# Fitting an antibody to a glycine-rich loop of an ascorbate-specific IIB protein

A glycine-rich loop offers few side chains to grip, so a binder has to work with exposed backbone and the mix of greasy, polar and charged groups around it. Here that loop belongs to the ascorbate-specific IIB component of a Bacillaceae phosphotransferase system (PTS), and the binder is an antibody Fv.

Target sequence: MNKKPEILMVCGAGLGSSFACEMNVEDVLKEQNMEAKLSHCDISTASSTPADVIVTGANFESQFKQYDIQIPIIYLQRMVDKNEIRDKLLPELEKL

Starting design: VH: QVQLQQSDAELVKPGASVKISCKASGYTFTSYYMHWAKQKPEQGLEWIGYIHPKDGDTKYNEKFKGKATLTADKSSSTAYMQLNSLTSEDSAVYFCKRSYPDHWGQGTTLTVSS VL: DIQMTQSPASLSVSVGETVTITCRASENVFDELAWYQQKQGKSPQLLVYAADVLVDGVPSRFSGSGSGTQYSLKINSLQSEDFGSYYCQHELDYPLTFGGGTRLEIK

A model of the two together, with the target as the first chain:
Amino acid sequence: MNKKPEILMVCGAGLGSSFACEMNVEDVLKEQNMEAKLSHCDISTASSTPADVIVTGANFESQFKQYDIQIPIIYLQRMVDKNEIRDKLLPELEKL
Amino acid sequence: QVQLQQSDAELVKPGASVKISCKASGYTFTSYYMHWAKQKPEQGLEWIGYIHPKDGDTKYNEKFKGKATLTADKSSSTAYMQLNSLTSEDSAVYFCKRSYPDHWGQGTTLTVSS
Amino acid sequence: DIQMTQSPASLSVSVGETVTITCRASENVFDELAWYQQKQGKSPQLLVYAADVLVDGVPSRFSGSGSGTQYSLKINSLQSEDFGSYYCQHELDYPLTFGGGTRLEIK
């Protein structure tokens, strides 16, 4: 890829799980010797925030389907599950 | 060292307004959400709402819409909560809290007395 | 709104005892649940988030568990510094409601 991918974590504002998700993504990237630009926001601003991939909780799936979002969205059952993040995120990053 | 310093206790009359400040230091103010909560002495905590200082995005508990207004001043790294049309039911301790990693202000006691 | 029913409202216990505090949500909160400790006259402090993740520095005698609508905070072998009030809060959707609290007092 020609630049660092931008990964946006979307969860409720200021919840521990969203910050923990960002840290776990950072750890997974380090394991794979990969770099990315990480950020997080609330769902209310997610559709207007630039990103290459969105990572969010499965409970938000119905809300995201109402938007016309053209980038990949990864739905996690647990935002703090590092193994789930590894299994779902890495294949999507390889496509970028 | 992360610190949230809230303004001093207020004693006000019914019908007045008050603006409680929460000055942040020790971290990037615009990178975290700021939440507000209310606590009466023998009651639980109530979530009032949040503001994201980066863009001013706010969300309010419906119970506090029209009562509370949340703002943030990026240049001073200070969040504010204005409470309007005060009654004795607004007497409480009010906290600001940064999003995770969790950090709370010391609380501001508001007493509304006739 | 999601209601959080916390029990017991208060509890008198001795140092060294094991305590379990429960929190029931009116609907599934998908493990988006936090526990706070508040000592007399102080601000709350986060102990647990995501139902079972301990904040760095919180003693291992604290543990969170549960799923769906039923969650618990367990305190093994209570210490004198553990007395105070405890609150759960769901973090799934707005408003982010708290449980009614549990006052943990010295017997």

Every structure and outcome below reflects a computed picture of the interface, and none is a measurement. Numbering runs sequentially along each chain. Binder residues are marked heavy or light, and unmarked ones belong to the target. Each design is compared with the parent, the best design so far.

## Around the glycine-rich loop

The first design is heavy p.Tyr33His + light p.Ala50Gly + light p.Asp52Leu + light p.Leu92Ile. Heavy Tyr33 hydrogen-bonds to the Asp42 backbone, and light Leu92 grazes Asn59 and Phe60. Light Ala50 touches Val80 and bonds through its backbone to Arg78, which also salt-bridges light Asp52. The swaps are predicted to diminish binding. No reliable pose emerges, though a loosened hold on Arg78 may contribute.

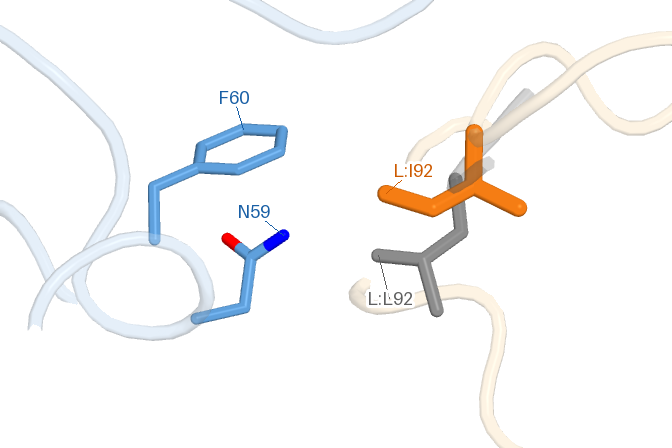
Light p.Leu92Ile beside Asn59 and Phe60, with the old side chain gray, the new one orange and target residues blue. Dashes in these pictures mark polar contacts in a single prediction; the discussion ignores those that don't recur across predictions.

In heavy p.Lys97Asn + heavy p.Tyr100Leu, the outgoing lysine has no steady contact, while the tyrosine rests on Gly16 and Phe19. Predicted binding diminishes, and the docking becomes uncertain. Leucine may cover this patch less well than a ring.

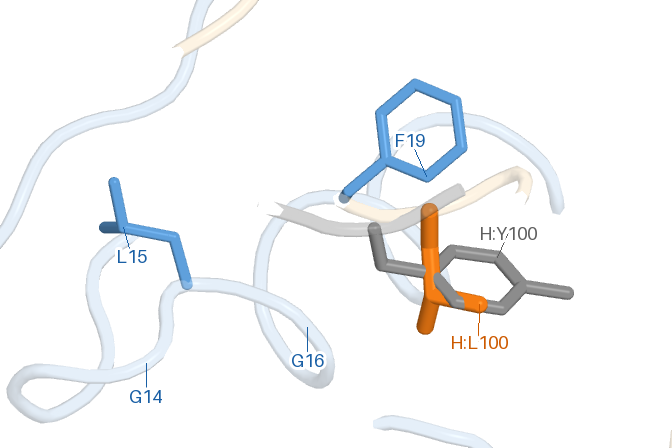
Heavy p.Tyr100Leu near Leu15, Gly16 and Phe19.

Heavy p.Tyr33Arg + light p.Tyr94Lys replaces two hydrogen-bond partners of Asp42. Light Tyr94 also touches Gly12 and bonds to the Ala13 backbone. The pair is predicted to diminish binding and gives no dependable pose. Positive charge near Asp42 apparently cannot replace both rings.

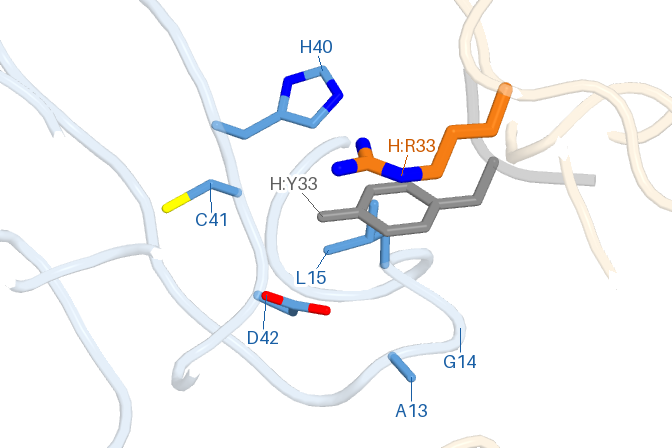
Heavy p.Tyr33Arg near Ala13, Gly14 and Asp42.

Heavy p.Ser31Asp + heavy p.Lys97Pro changes a serine that brushes His40 and the uninvolved lysine. Predicted binding holds about level, and the parent stays. Heavy Pro97 reaches Leu15 and heavy Tyr100 gains contacts, but light Tyr94 lets go of Asp42, perhaps cancelling the benefit.

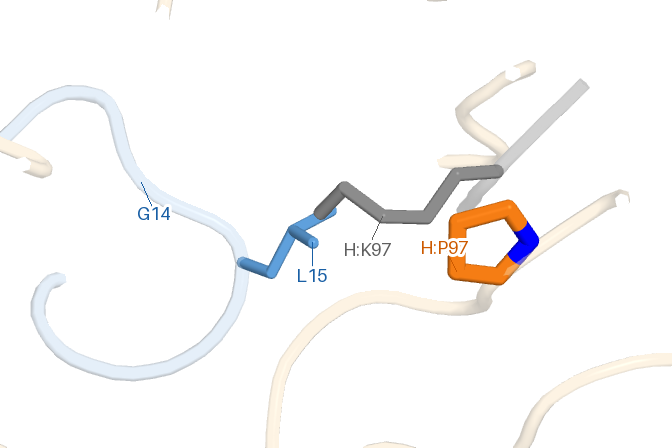
Heavy p.Lys97Pro beside Gly14 and Leu15.

Next comes heavy p.Tyr33Trp + heavy p.Lys59Arg + heavy p.Tyr100His + light p.Glu91Met. In order, the old residues bond to Asp42, skim Ser44, cover Gly16 and Phe19, and lean on Leu15. This set is predicted to diminish binding. Without a trustworthy pose, the cause stays open.

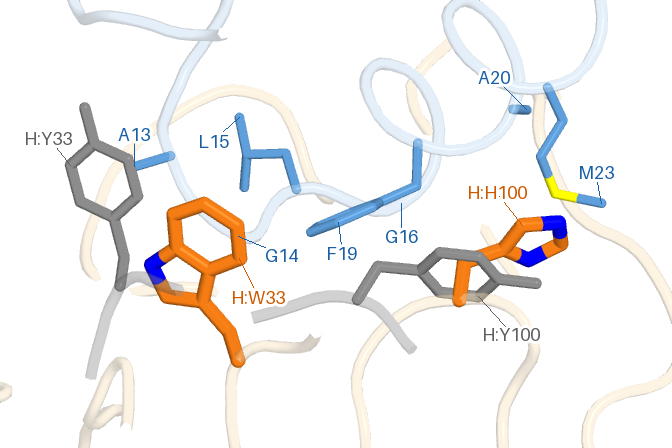
Heavy p.Tyr100His + heavy p.Tyr33Trp around Ala13, Leu15 and Phe19.

## The Asn59 and Arg78 flank

Heavy p.Ser31Asn + light p.Leu92Ser alters two marginal contacts, the first with His40 and the second with Asn59 and Phe60. The design is predicted to boost binding greatly and becomes the parent. The light Ser92 backbone now hydrogen-bonds to Asn59, light Phe30 reaches Ala58, and heavy Tyr100 reaches Leu15. Heavy Asn31 has no lasting contact, so the small serine plausibly lets the light chain settle closer, although neither swap is tested alone.

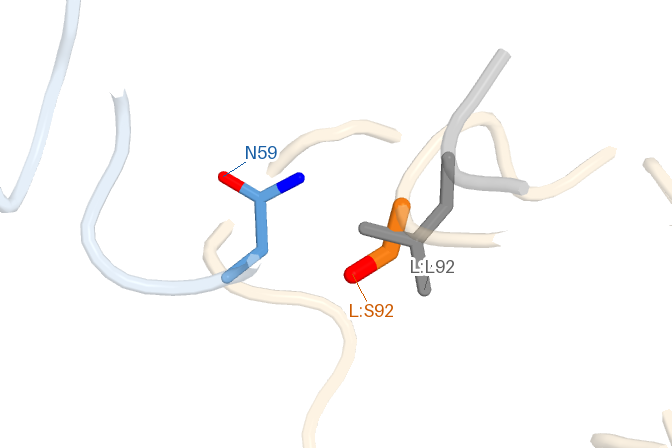
Light p.Leu92Ser beside Asn59.

Light p.Phe30Tyr + light p.Asp31Glu + light p.Val53Asn + light p.Asp93Lys replaces, respectively, packing against Ala58 and Asn59, a salt bridge to Arg78, packing against Val80 and a hydrogen bond to Gln63. Predicted binding diminishes sharply. Light Glu31 keeps the bridge, but light Asn53 and light Lys93 disengage, and light Ala50 loses its Arg78 bond. Polar asparagine probably suits greasy Val80 poorly.

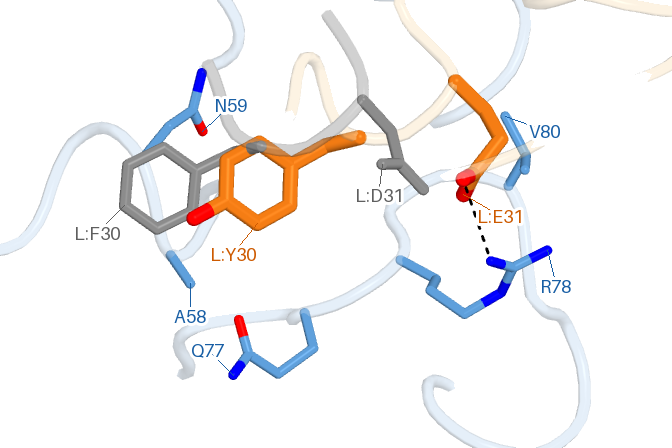
Light p.Phe30Tyr + light p.Asp31Glu near Ala58, Asn59 and Arg78.

With light p.Glu32Asp + light p.Tyr49Trp, the old glutamate hydrogen-bonds to Ser17 and the tyrosine lies against Gly16 and Ser17. The swaps are predicted to diminish binding severely, leaving no credible pose. Aspartate may fall short of Ser17, or tryptophan may crowd it.

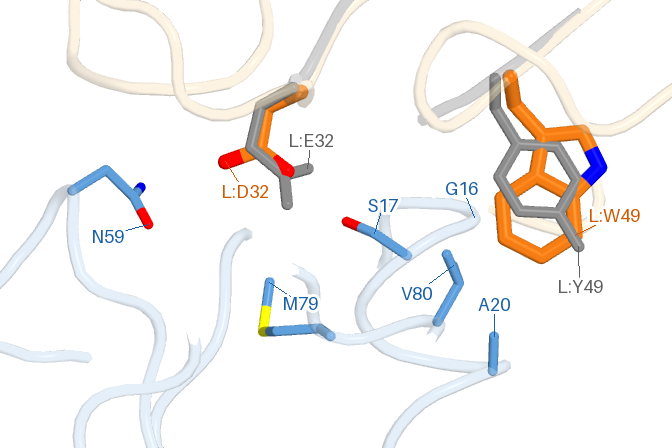
Light p.Tyr49Trp + light p.Glu32Asp, overlaid on the parent's pose near Gly16 and Ser17.

The next design is heavy p.Tyr100Phe + light p.Phe30Tyr + light p.Asp31His + light p.Asp93His. Heavy Tyr100 covers Leu15, Gly16 and Phe19 and bonds backbone to backbone with Gly14. Light Phe30 meets Ala58 and Asn59, and the aspartates engage Arg78 and Gln63. The combination is predicted to boost binding, and all four swaps carry forward. Both rings keep their contacts. Light His31 lies against Arg78 without a salt bridge, and light His93 bonds to the Asn59 backbone, a possible source of the gain.

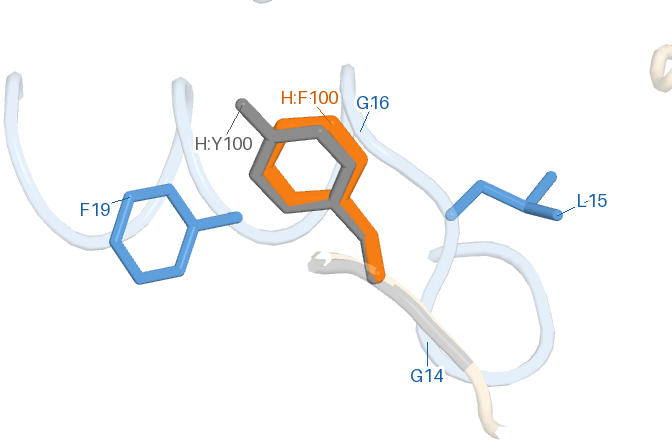
Heavy p.Tyr100Phe against Gly14, Leu15, Gly16 and Phe19.

## The aromatic rim and its polar neighbors

Heavy p.Phe100Leu + light p.Tyr49Leu + light p.Asp52Tyr + light p.Tyr94Phe changes both rings on Gly16, the salt bridge to Arg78, and the tyrosine bonded to Ala13 and Asp42. Predicted binding diminishes steeply, and no firm pose forms. Losing flat packing surfaces and polar groups together is probably too much.

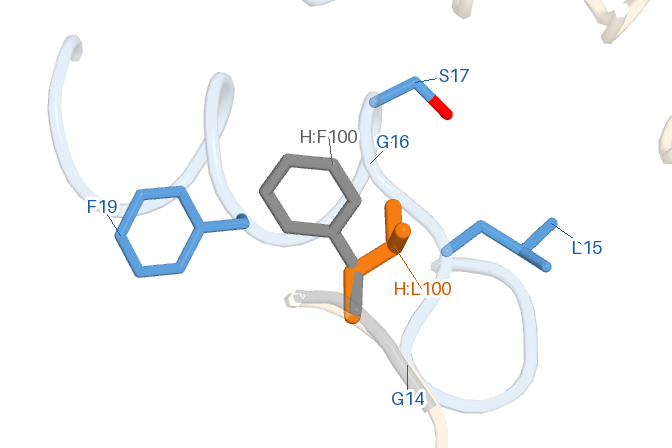
Heavy p.Phe100Leu, overlaid on the parent's pose near Leu15, Gly16 and Phe19.

Four tyrosines change in heavy p.Tyr33Ala + light p.Tyr30Glu + light p.Tyr49Ser + light p.Tyr94Trp. Between them they touch Ala13, Gly14, Gly16, Ser17, Asp42, Ala58 and Asn59. The design is predicted to diminish binding greatly. Its placement is unresolved, perhaps because so much aromatic surface disappears.

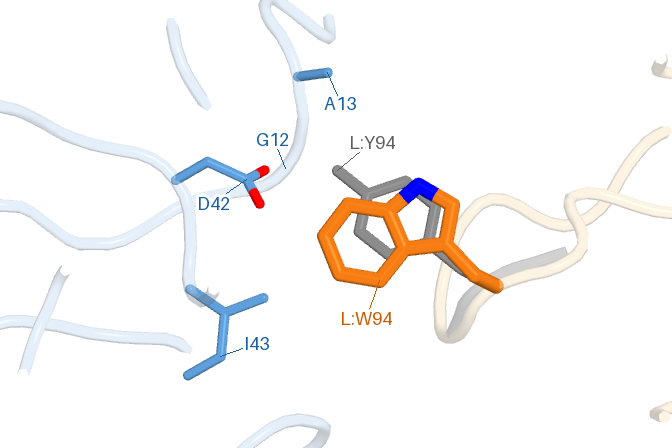
Light p.Tyr94Trp, overlaid on the parent's pose near Ala13 and Asp42.

Light p.Glu32Ile + light p.Asp52Val exchanges the acids that hold Ser17 and Arg78. The pair is predicted to diminish binding. Light Ile32 sits against Ser17 and Met79, while light Val52 hardly reaches Arg78 or Val80. The added packing seems not to repay the lost polar bonds.

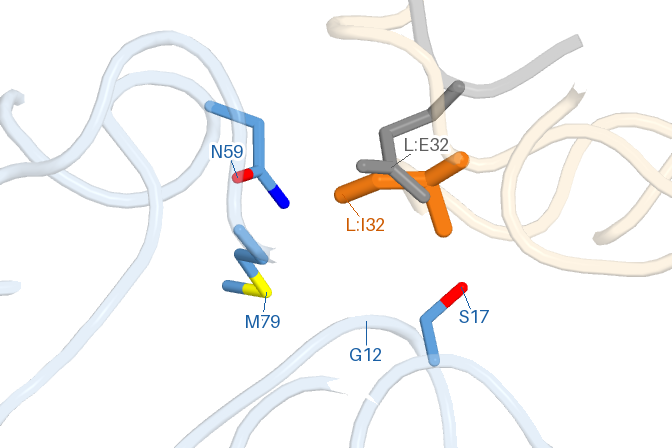
Light p.Glu32Ile near Ser17 and Met79.

In heavy p.Tyr33Val + light p.Ala50Asp, the old tyrosine covers Ala13 and Gly14, and the alanine meets Arg78 and Val80. Predicted binding diminishes markedly. Light Asp50 adds a salt bridge to Arg78, yet heavy Val33 only grazes Ala13 and heavy Phe100 leaves Leu15. Covering the loop may matter more than another charge pair.

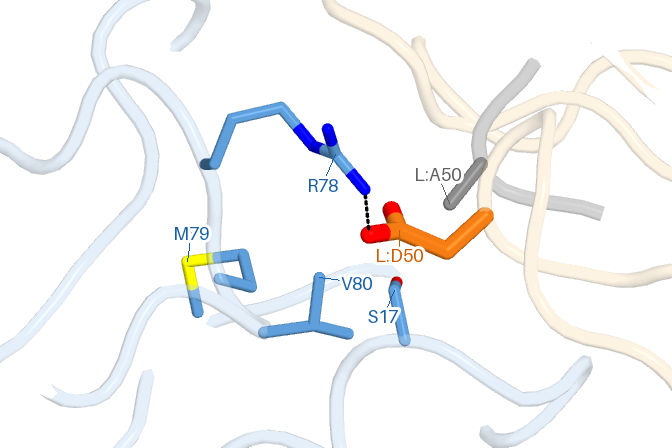
Light p.Ala50Asp beside Arg78 and Val80.

Light p.Tyr30Ile + light p.Tyr94Leu replaces the ring on Ala58 and Asn59 and the one bonded to Ala13 and Asp42. These swaps are predicted to diminish binding. Light Ile30 keeps the packing, but light Leu94 loses touch with the target. That is the likelier cost, even though heavy Lys59 picks up Asp42.

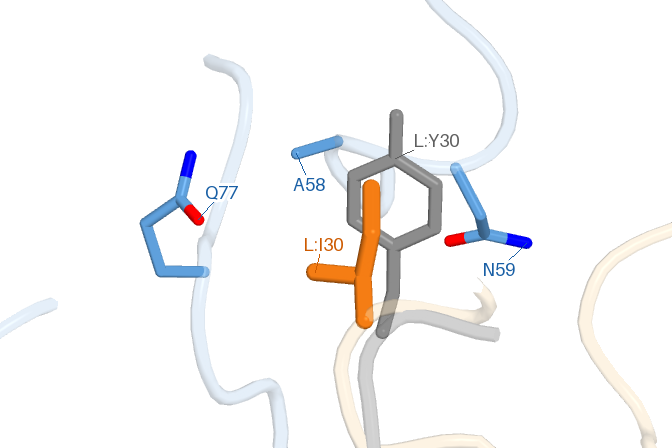
Light p.Tyr30Ile near Ala58, Asn59 and Gln77.

Heavy p.Tyr50Met + light p.Tyr30Ile repeats the swap over Ala58 and Asn59 and changes a tyrosine that touches Ala13 and hydrogen-bonds to Asp42. Predicted binding diminishes greatly. Both new residues retain the packing, but methionine lacks the Asp42 bond and light Val53 slips off Val80. The missing hydroxyl may be responsible, though light Ile30 could hurt both designs that carry it.

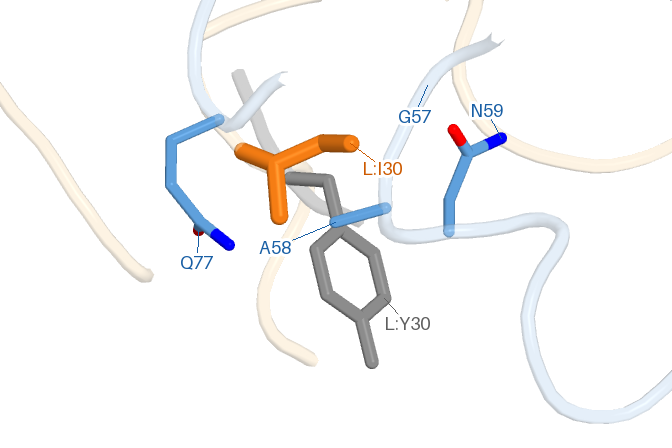
Light p.Tyr30Ile near Gly57, Ala58 and Asn59.

Heavy p.Phe100Tyr + light p.Tyr30Phe restores the original rings over the Phe19 and Asn59 patches. Predicted binding is essentially unchanged, as are the contacts, and the parent stays. The earlier four-swap gain therefore probably comes from one or both light histidines.

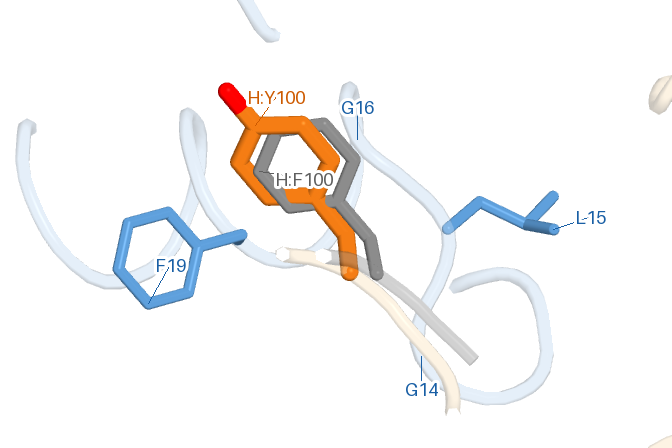
Heavy p.Phe100Tyr against Leu15, Gly16 and Phe19.

## The His40 and Asp42 edge

Heavy p.Tyr32Asn + heavy p.His52Asp changes two residues with no persistent target contact. The pair is predicted to boost binding and joins the parent. Heavy Asp52 merely brushes His40, and heavy Asn32 stays out of contact. Elsewhere, heavy His35 meets Leu15, heavy Lys59 salt-bridges Asp42, heavy Ser99 bonds to the Gly14 backbone, and heavy Asp57 no longer sits close to the like-charged Asp42. Heavy Phe100 and light Tyr94 lose their bonds to the loop backbone. The benefit looks indirect, possibly a repositioning that improves charge pairing.

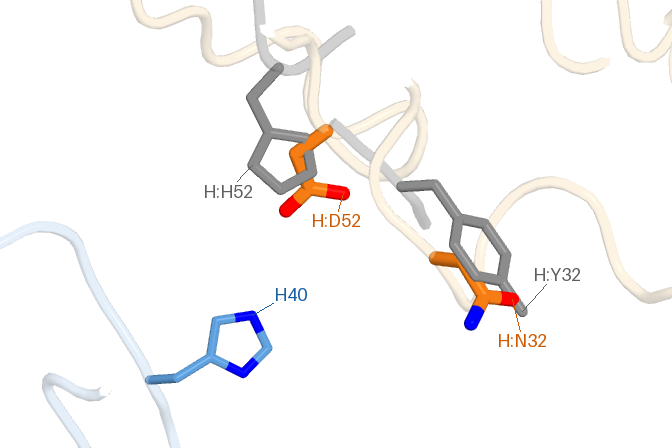
Heavy p.His52Asp + heavy p.Tyr32Asn, shown with His40.

Heavy p.Tyr33His + heavy p.Ser99Lys + light p.Tyr30Trp + light p.Tyr94His replaces the serine bonded to Gly14 and tyrosines covering Ala13, Gly14, Ala58 and Asn59. The set is predicted to diminish binding drastically. No convincing pose results, though lysine may be too long for a spot so near the loop.

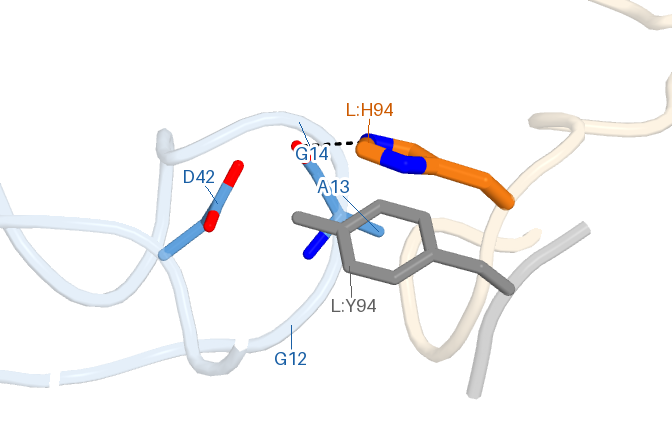
Light p.Tyr94His near Gly12, Ala13 and Asp42.

## The whole interface

The best design carries heavy p.Ser31Asn + p.Tyr32Asn + p.His52Asp + p.Tyr100Phe and light p.Phe30Tyr + p.Asp31His + p.Leu92Ser + p.Asp93His. Together these are predicted to boost binding greatly over the start, with a confidently modelled interface.

Final design: VH: QVQLQQSDAELVKPGASVKISCKASGYTFTNNYMHWAKQKPEQGLEWIGYIDPKDGDTKYNEKFKGKATLTADKSSSTAYMQLNSLTSEDSAVYFCKRSFPDHWGQGTTLTVSS VL: DIQMTQSPASLSVSVGETVTITCRASENVYHELAWYQQKQGKSPQLLVYAADVLVDGVPSRFSGSGSGTQYSLKINSLQSEDFGSYYCQHESHYPLTFGGGTRLEIK

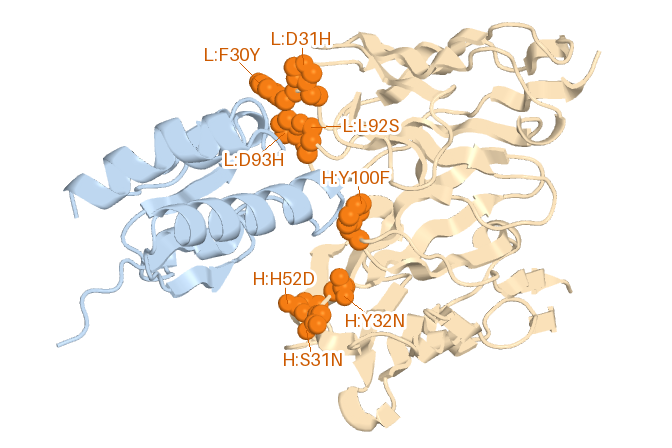
The final complex, with the target pale blue, the binder pale orange and side chains that differ from the start as orange spheres.

The predictions favor rings around the target's glycine-rich loop: tyrosines at heavy 33, heavy 50 and light 94 against Ala13, light Tyr49 against Gly16, and phenylalanine or tyrosine at heavy 100 over Leu15, Gly16 and Phe19. Heavy His35 and the small heavy Ser99 bond to the exposed backbone.

Farther out, they favor matched partners: light Glu32 for Ser17, light Asp52 for Arg78, heavy Lys59 for Asp42, and nonpolar light Ala50 and light Val53 for Val80. At Asn59, the preferred arrangement is a ring at light 30, a small serine at light 92 and histidine at light 93.

They disfavor designs that trade these rings for aliphatic or charged side chains, or the paired acids for greasy ones, and an extra salt bridge does not guarantee a gain. Because every design combines swaps, each preference at a single position remains an inference.